# Side-chain swaps in a nanobody against a Bdellovibrio toxin

The target is a toxin from Bdellovibrio, or possibly one domain of it. The site is built around a set of strands with exposed hydrophobic and acidic side chains, bordered by helices and loops.

Target sequence: MKRINADKNRKIQRERGHSIEEVVTEGVLLDVRANPKYPKQFVEIYFFKDYVWAVVTAEDPERYITMYKSRKLKKEYGL

The binder is a 120-residue nanobody that meets this site with all three variable loops, CDR1 to CDR3, and part of its framework.

Starting nanobody: QVKLQQSGGGLVQPGGSLRLSCAASESVSNILLRGWYRQAPGNQRELVATISSLGFINYADSVKGRFTISRDNAKNTVYLQMNNLEPGDTAVYYCNLYARESVTSGGSYWGQGTQVTVSS

The predicted pose of the binder on its target:
Amino acid sequence: MKRINADKNRKIQRERGHSIEEVVTEGVLLDVRANPKYPKQFVEIYFFKDYVWAVVTAEDPERYITMYKSRKLKKEYGL
Amino acid sequence: QVKLQQSGGGLVQPGGSLRLSCAASESVSNILLRGWYRQAPGNQRELVATISSLGFINYADSVKGRFTISRDNAKNTVYLQMNNLEPGDTAVYYCNLYARESVTSGGSYWGQGTQVTVSS
Repeated sequence: MKRINADKNRKIQRERGHSIEEVVTEGVLLDVRANPKYPKQFVEIYFFKDYVWAVVTAEDPERYITMYKSRKLKKEYGL
Repeated sequence: QVKLQQSGGGLVQPGGSLRLSCAASESVSNILLRGWYRQAPGNQRELVATISSLGFINYADSVKGRFTISRDNAKNTVYLQMNNLEPGDTAVYYCNLYARESVTSGGSYWGQGTQVTVSS
């Protein structure tokens, strides 16, 4: 499991009701997109609990950066 | 383990075309994103084009209408057709595959790079 900043992780779980760990372990990975601004960052796109979640990852070092729900991505994937 | 083998670069005159190829050796399950990046001397590596496993395609603004990304899922291969090449396209081009073999296994695989030089 990739590392995440502990304060960020607590904020995500408190504000969004789920942790990155829950989404990446229990969700369905739909797709991955690149980040044009940051070539070593990627967005893993999950379906979990009737939402589409964007989980932002990085390389060097390998880590989770943040996670958010996206109605735009949900529409793009026909969900 | 997994090796990405790139081919198709070289020297070409402005206005010319090249086709880059990148193939995974084998044994890469669940490839979710395929991409091409480039890096000119003194610059940061920049995104050129990506195609997701579901067919979503993205291009850098500087290459739209001139470059086309495509893939062959059966061969774990990604291609970049580069038309109307300009001197500003001169760079080392890198292919990238992003895979998630399992919850705890996956990430990026990078090719070795291939030089593209556009010069009269």

Numbering is sequential along each chain, with no antibody scheme applied. All structures and binding effects here are computed, not measured. Each swap alters the binder, and each mutant is built on and compared with the reference, the best design up to that point.

## p.Phe56Pro + p.Ser108Arg

Together, p.Phe56Pro + p.Ser108Arg are predicted to weaken binding greatly. In CDR2, Phe56 rests against target Arg33 and Tyr77, whereas proline finds no lasting contact. In CDR3, Ser108 hydrogen-bonds to target Glu59; arginine forms a salt bridge there and leans on target Phe42. Losing the ring or stiffening the backbone may outweigh that gain, but the effects cannot be separated. The starting design remains the reference.

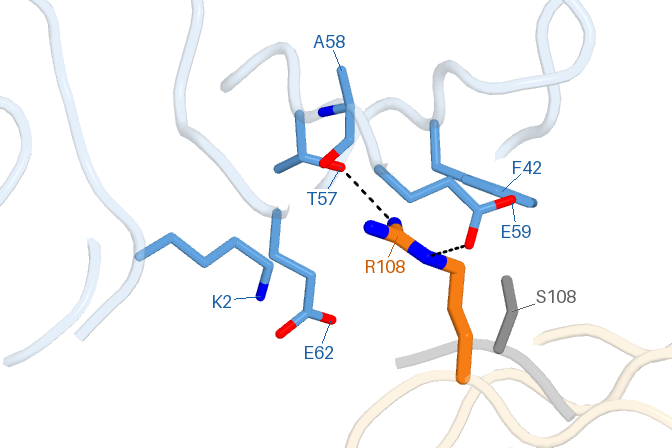
The p.Ser108Arg swap near target Phe42 and Glu59, with the old side chain gray, the new one orange and target residues blue. Here and below, any dashes link polar atoms that lie close in one sampled model; a bond that most other predictions lack is treated as absent in the text.

## p.Ser52Gly + p.Gly106Lys

The mutant p.Ser52Gly + p.Gly106Lys is expected to weaken binding sharply and is dropped. Glycine removes the CDR2 hydroxyl that hydrogen-bonds to target Asp31. In CDR3, Gly106 only grazes target Glu62, while lysine makes a salt bridge to target Glu44 and a hydrogen bond to target Tyr46. Binder Arg100 loses those very interactions, so the lysine seems merely to displace an existing partner.

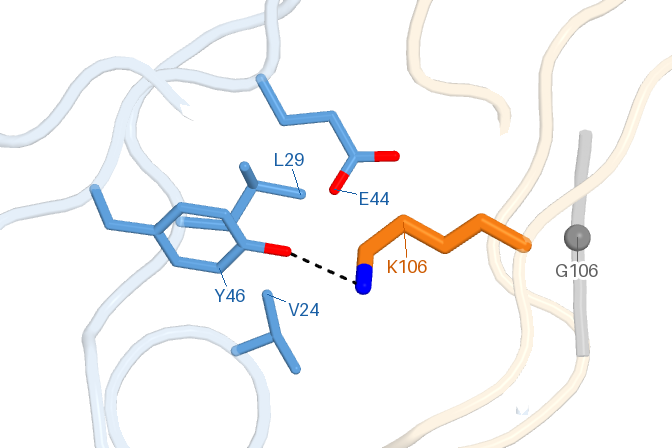
The p.Gly106Lys swap with target Glu44 and Tyr46.

## p.Ser52Ile

A large weakening of binding is predicted for p.Ser52Ile, which is discarded. Isoleucine cannot supply serine's hydrogen bond to target Asp31, and its branched hydrocarbon may crowd the carboxylate. The mutant cannot be placed reliably on the target, so its contacts are unknown.

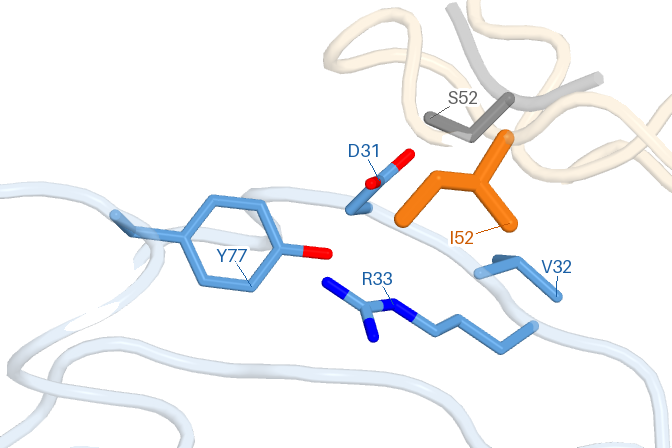
The p.Ser52Ile variant laid onto the earlier design's pose, near target Asp31, Val32 and Arg33.

## p.Leu33Met

In CDR1, p.Leu33Met is predicted to weaken binding. Leucine nestles against target Val32, Arg33, Ala34 and Phe42, while methionine keeps only Val32 and Phe42. Both are hydrophobic, so shape is the likely difference: a branched side chain appears to fill this patch better than a flexible, linear one. Leu33 stays.

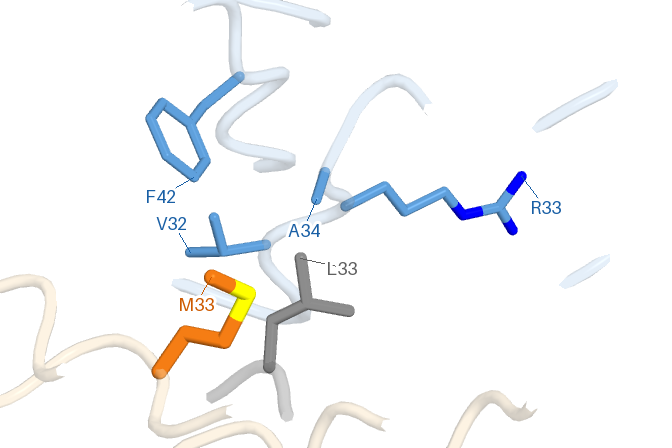
The p.Leu33Met swap among target Val32, Arg33, Ala34 and Phe42.

## p.Tyr98Phe

The CDR3 swap p.Tyr98Phe is predicted to weaken binding severely. Tyrosine lies against target Val32, Phe42 and Glu44 and hydrogen-bonds to target Glu44 and Thr57. Phenylalanine retains the hydrophobic neighbours but loses the polar ones. Only a hydroxyl has gone, which suggests that this group anchors the ring at the polar edge of the patch. The reference keeps its tyrosine.

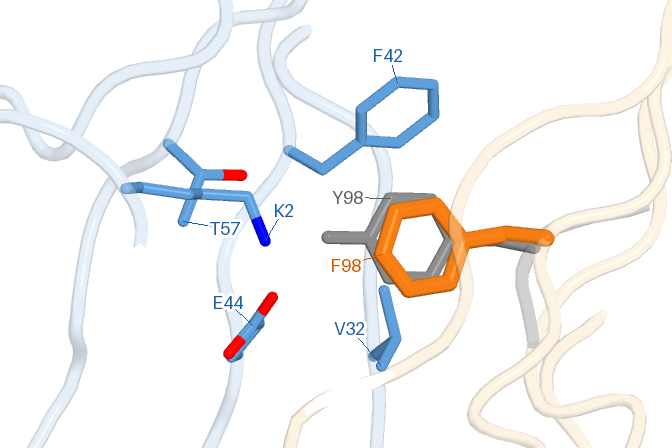
The p.Tyr98Phe swap with target Val32, Phe42, Glu44 and Thr57.

## p.Phe56Leu + p.Asn96Ser

With p.Phe56Leu + p.Asn96Ser, predicted binding is essentially unchanged, and the reference stands. Leu56 contacts target Asp31 in place of Arg33 and Tyr77, and Ser96 in CDR3 gives up asparagine's contact with target Phe42. Other residues adjust: binder Leu54 moves from target Asp31 and Tyr77 to Leu30. Neither original side chain seems indispensable, although the swaps could be offsetting each other.

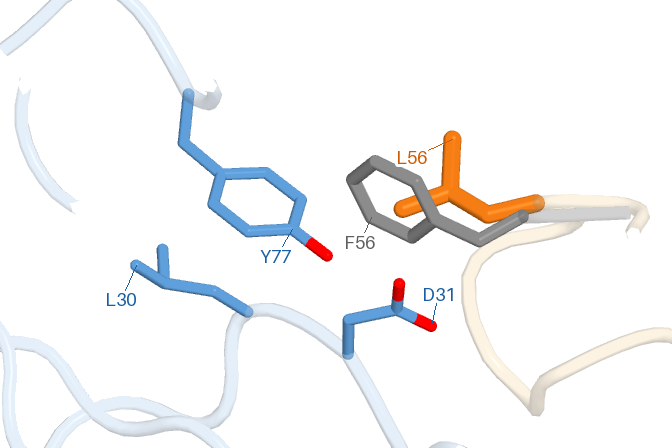
The p.Phe56Leu swap near target Leu30, Asp31 and Tyr77, with the old binder laid onto the new pose.

## p.Arg100Gly

Binding is predicted to weaken with p.Arg100Gly, so arginine is retained. This CDR3 residue lies along target Leu29, forms a salt bridge with target Glu44 and hydrogen-bonds to target Tyr46, despite the like charge of target Lys2 nearby. Glycine only brushes Leu29, and binder Val103 loses hold of target Thr25. Lost packing, lost polar bonds and a floppier loop could all contribute.

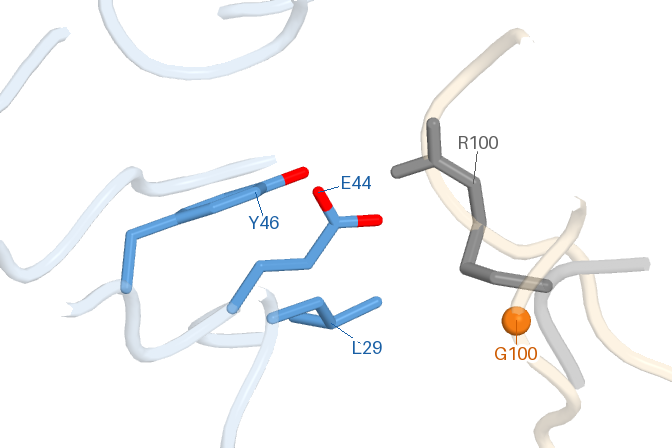
The p.Arg100Gly swap beside target Leu29, Glu44 and Tyr46.

## p.Tyr98Arg

For p.Tyr98Arg, the prediction is a drastic weakening of binding, and the swap is set aside. No trustworthy arrangement of the complex emerges. Arginine could in principle pair with target Glu44, but a flexible, charged chain is probably a poor substitute for a ring against target Val32 and Phe42.

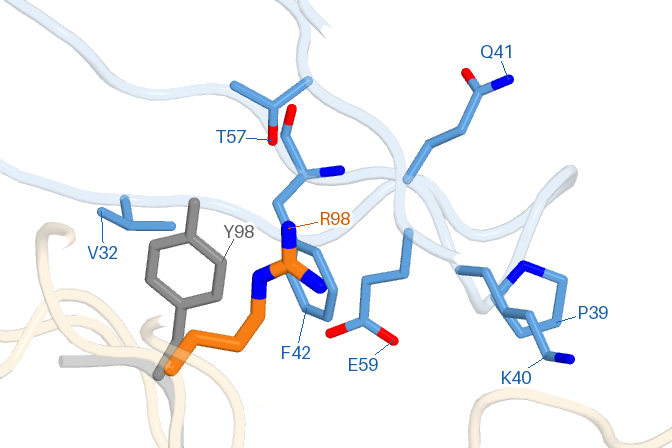
The p.Tyr98Arg variant laid onto the earlier design's pose, near target Val32, Phe42 and Thr57.

## p.Phe56Tyr

The swap p.Phe56Tyr leaves predicted binding about level and is not adopted. The ring still meets target Arg33 and Tyr77, and tyrosine adds a hydrogen bond to the backbone of target Glu76. Such a bond may gain little if it only replaces one to water. The same hydroxyl that matters at binder position 98 appears optional here.

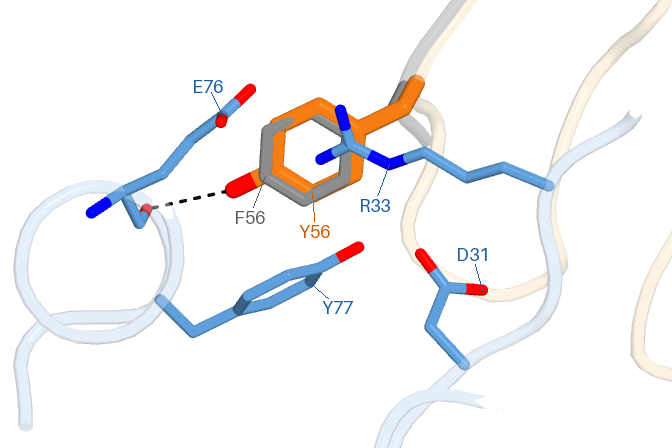
The p.Phe56Tyr swap with target Arg33, Glu76 and Tyr77.

## p.Val103Arg

In CDR3, p.Val103Arg is predicted to strengthen binding. Valine simply rests on target Thr25. Arginine preserves that contact and hydrogen-bonds to the backbone of target Thr25 and Gly27. Its length and hydrogen-bond donors plausibly suit the carbonyls exposed where a helix ends. This mutant becomes the reference.

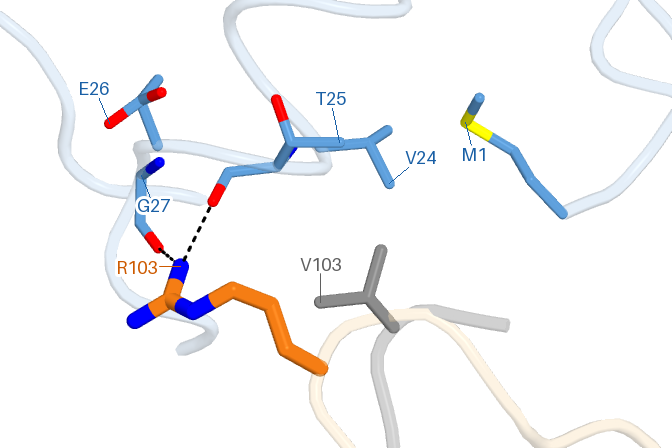
The p.Val103Arg swap near target Thr25, Glu26 and Gly27.

## p.Phe56Pro + p.Gly106Asp

Combining p.Phe56Pro + p.Gly106Asp is expected to weaken binding greatly, and neither is kept. Proline again abandons target Arg33 and Tyr77. Gly106 only skims target Lys2, whereas aspartate gains a salt bridge and a backbone hydrogen bond to it. However, this puts a negative charge beside target Glu44, and binder Tyr98 no longer lies against that residue. Either swap could be responsible.

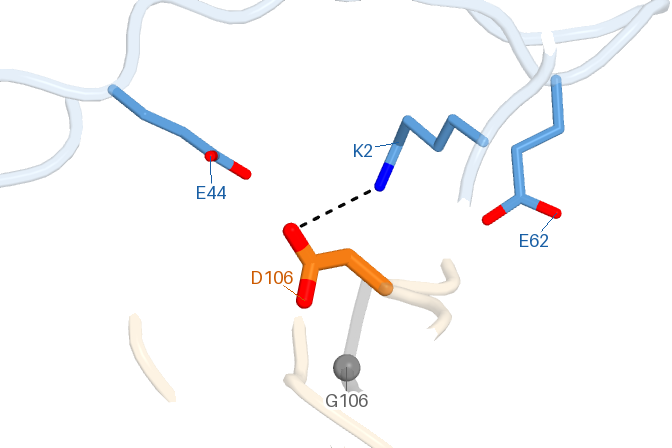
The p.Gly106Asp swap with target Lys2, Glu44 and Glu62.

## p.Tyr98Gly

Predicted binding weakens dramatically with p.Tyr98Gly, leaving the reference as it is. Here Tyr98 hydrogen-bonds to target Lys2 and Glu44 while covering target Val32 and Phe42. Glycine offers neither ring nor hydroxyl and presumably leaves a hole. The modelled complex is too uncertain to interpret further.

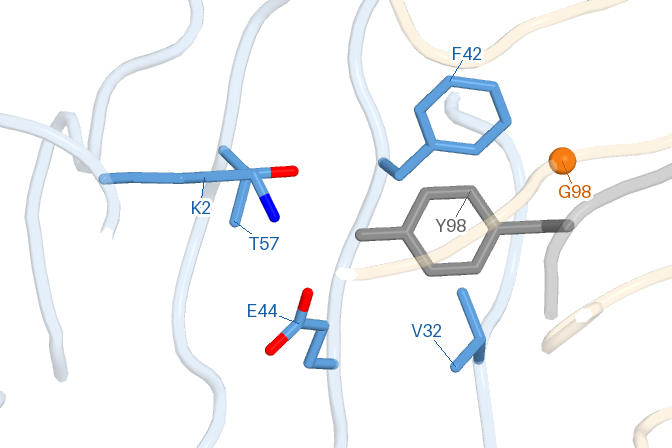
The p.Tyr98Gly swap among target Lys2, Val32, Phe42 and Glu44.

## p.Gly106Asp

On its own, p.Gly106Asp is predicted to weaken binding by a wide margin and is rejected. Where glycine grazes target Lys2, aspartate now sits near target Asp60, another negative charge. The pose also shifts, with binder Leu32 leaving target Leu29 and binder Leu54 leaving target Asp31 and Tyr77. Both Asp106 mutants put the carboxylate near an acidic residue, making repulsion a reasonable explanation.

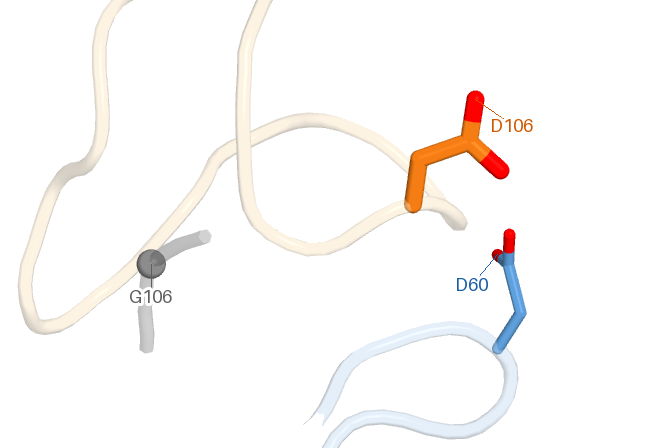
The p.Gly106Asp swap near target Asp60, with the old binder laid onto the new pose.

## p.Tyr98Phe with Arg103 present

Made on the current reference, p.Tyr98Phe again brings a large predicted weakening of binding. The ring stays on target Val32 and Phe42, but hydrogen bonding to target Lys2 and Glu44 disappears, and framework Leu47 of the binder loses target Ala34. Arg103 evidently cannot make up for the missing hydroxyl, and Tyr98 is kept.

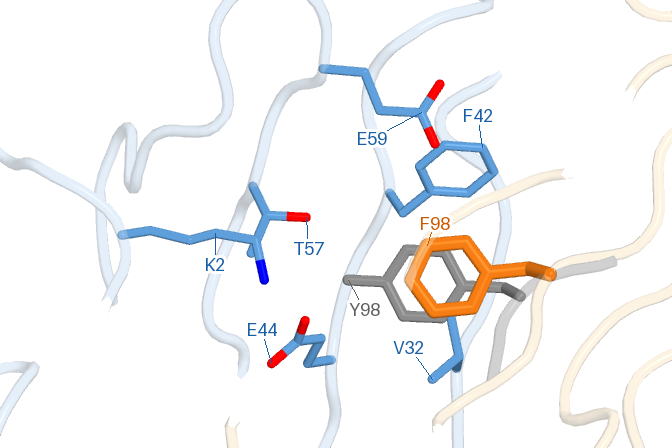
The p.Tyr98Phe swap with target Lys2, Val32, Phe42 and Glu44.

## p.Ser53Arg + p.Ala99Leu

The pair p.Ser53Arg + p.Ala99Leu is predicted to strengthen binding and becomes the reference. In CDR2, Ser53 hardly reaches target Asp31, whereas Arg53 hydrogen-bonds to the backbone of target Leu30 and, through its own backbone, to Asp31. Binder Leu54 adds a backbone bond to Asp31 too, although binder Arg100 loses its salt bridge with target Glu44. Neither alanine nor leucine at CDR3 position 99 holds a contact, but leucine could shape the loop, so the credit cannot be divided.

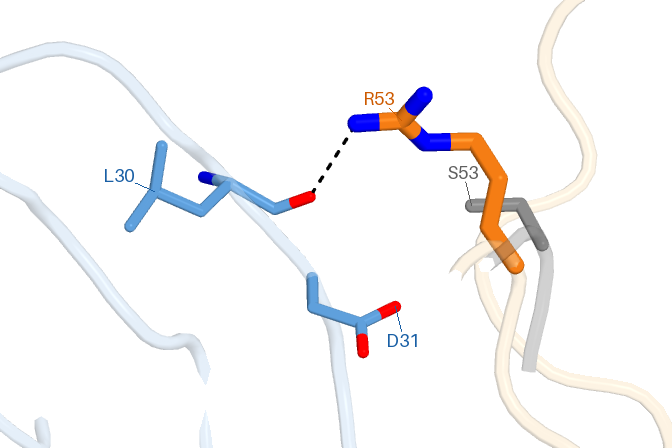
The p.Ser53Arg swap beside target Leu30 and Asp31.

## p.Ser52Ala + p.Gly107Thr

A steep weakening of binding is computed for p.Ser52Ala + p.Gly107Thr, and both are dropped. Alanine cannot hydrogen-bond to target Asp31, and binder Phe56 slips off target Glu76 and Tyr77. In CDR3, Thr107 remains as marginal as glycine, skimming target Glu59 and Glu62. It may contribute, but removal of the hydroxyl is the common thread in every Ser52 mutant.

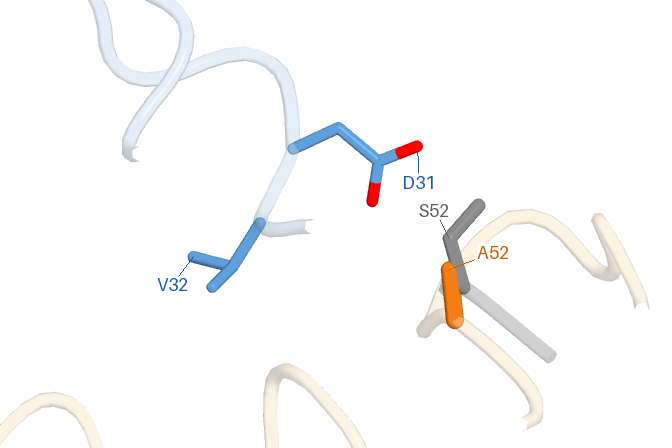
The p.Ser52Ala swap next to target Asp31 and Val32.

## p.Thr50Phe

In CDR2, p.Thr50Phe makes no appreciable difference to predicted binding, so threonine stays. Thr50 touches target Ala34, and the larger ring extends to target Arg33. Binder Leu47 regains Ala34, while binder Leu32 loses target Leu29. There seems to be room for bulk here, with gains and losses perhaps cancelling.

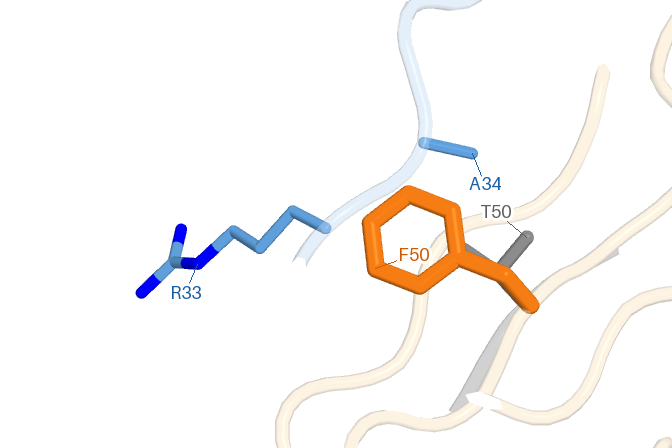
The p.Thr50Phe swap against target Arg33 and Ala34.

## p.Arg53Leu

Predicted binding holds roughly steady with p.Arg53Leu, and the reference keeps arginine. Leucine loses the hydrogen bond to the backbone of target Leu30 but preserves the one from its own backbone to target Asp31. Arginine's charged tip is therefore probably not the source of the earlier gain, which may instead reflect CDR2 backbone placement or binder Leu99.

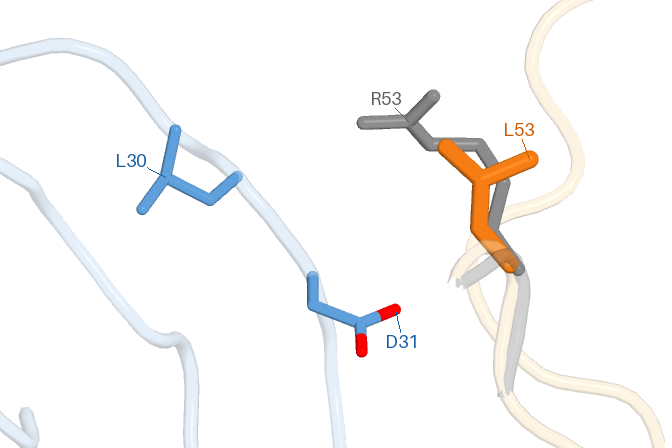
The p.Arg53Leu swap with target Leu30 and Asp31.

## p.Gly106Thr

The swap p.Gly106Thr is predicted to strengthen binding and is carried forward. In this reference, Gly106 already makes a backbone hydrogen bond to target Lys2. Threonine keeps it, adds hydrogen bonds to target Lys2 and Glu44, and fits against Glu44. Binder Tyr98 also regains its bond to target Thr57. A small, neutral hydroxyl can both donate and accept, which may let it serve oppositely charged neighbours without the repulsion that aspartate brings.

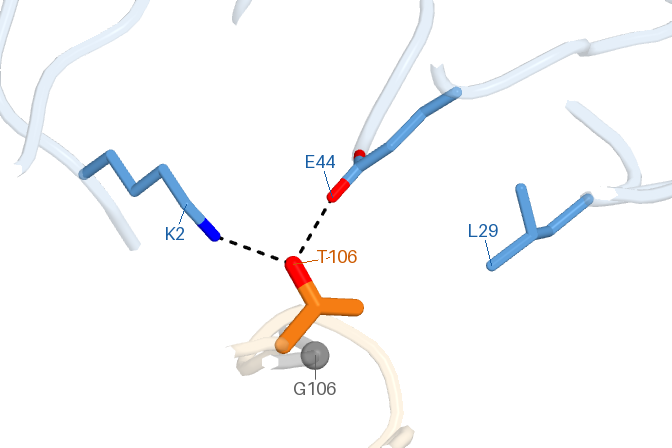
The p.Gly106Thr swap with target Lys2, Leu29 and Glu44.

## What this target wants from a binder

The best design carries p.Ser53Arg + p.Ala99Leu + p.Val103Arg + p.Gly106Thr. It has a confidently modelled interface and is predicted to bind far more strongly than the starting nanobody.

Final nanobody: QVKLQQSGGGLVQPGGSLRLSCAASESVSNILLRGWYRQAPGNQRELVATISRLGFINYADSVKGRFTISRDNAKNTVYLQMNNLEPGDTAVYYCNLYLRESRTSTGSYWGQGTQVTVSS

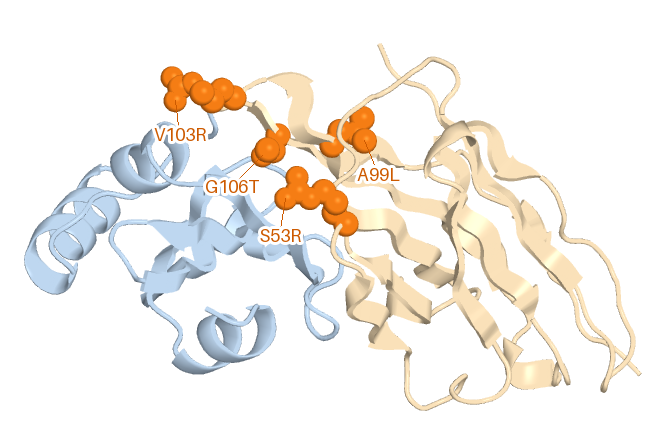
The whole final complex, with the target pale blue, the binder pale orange and side chains that differ from the start as orange spheres.

The predictions favor a hydrophobic centre secured by well-placed hydroxyls. Binder position 98 calls for tyrosine, with its ring on target Val32 and Phe42 and its hydroxyl toward target Glu44 and Thr57. Beside it, branched Leu33 is preferred to methionine. Position 52 favors serine, whose small polar side chain engages target Asp31 along with the neighbouring CDR2 backbone.

In CDR3, the predictions favor threonine at 106, between target Lys2 and Glu44, and arginine over glycine at 100, along target Leu29. Arginine at 103 helps when introduced, though its early contacts do not persist in the final model. Binder positions 50, 53 and 56 are more forgiving, accepting phenylalanine, leucine and tyrosine respectively.

The changes to avoid are replacing Tyr98, removing the Ser52 hydroxyl and placing aspartate at 106. Proline at 56 is also suspect, though it appears only in pairs. Finally, a new salt bridge is no assurance of better predicted binding: each mutant that gains one here also gives up established contacts and fares much worse.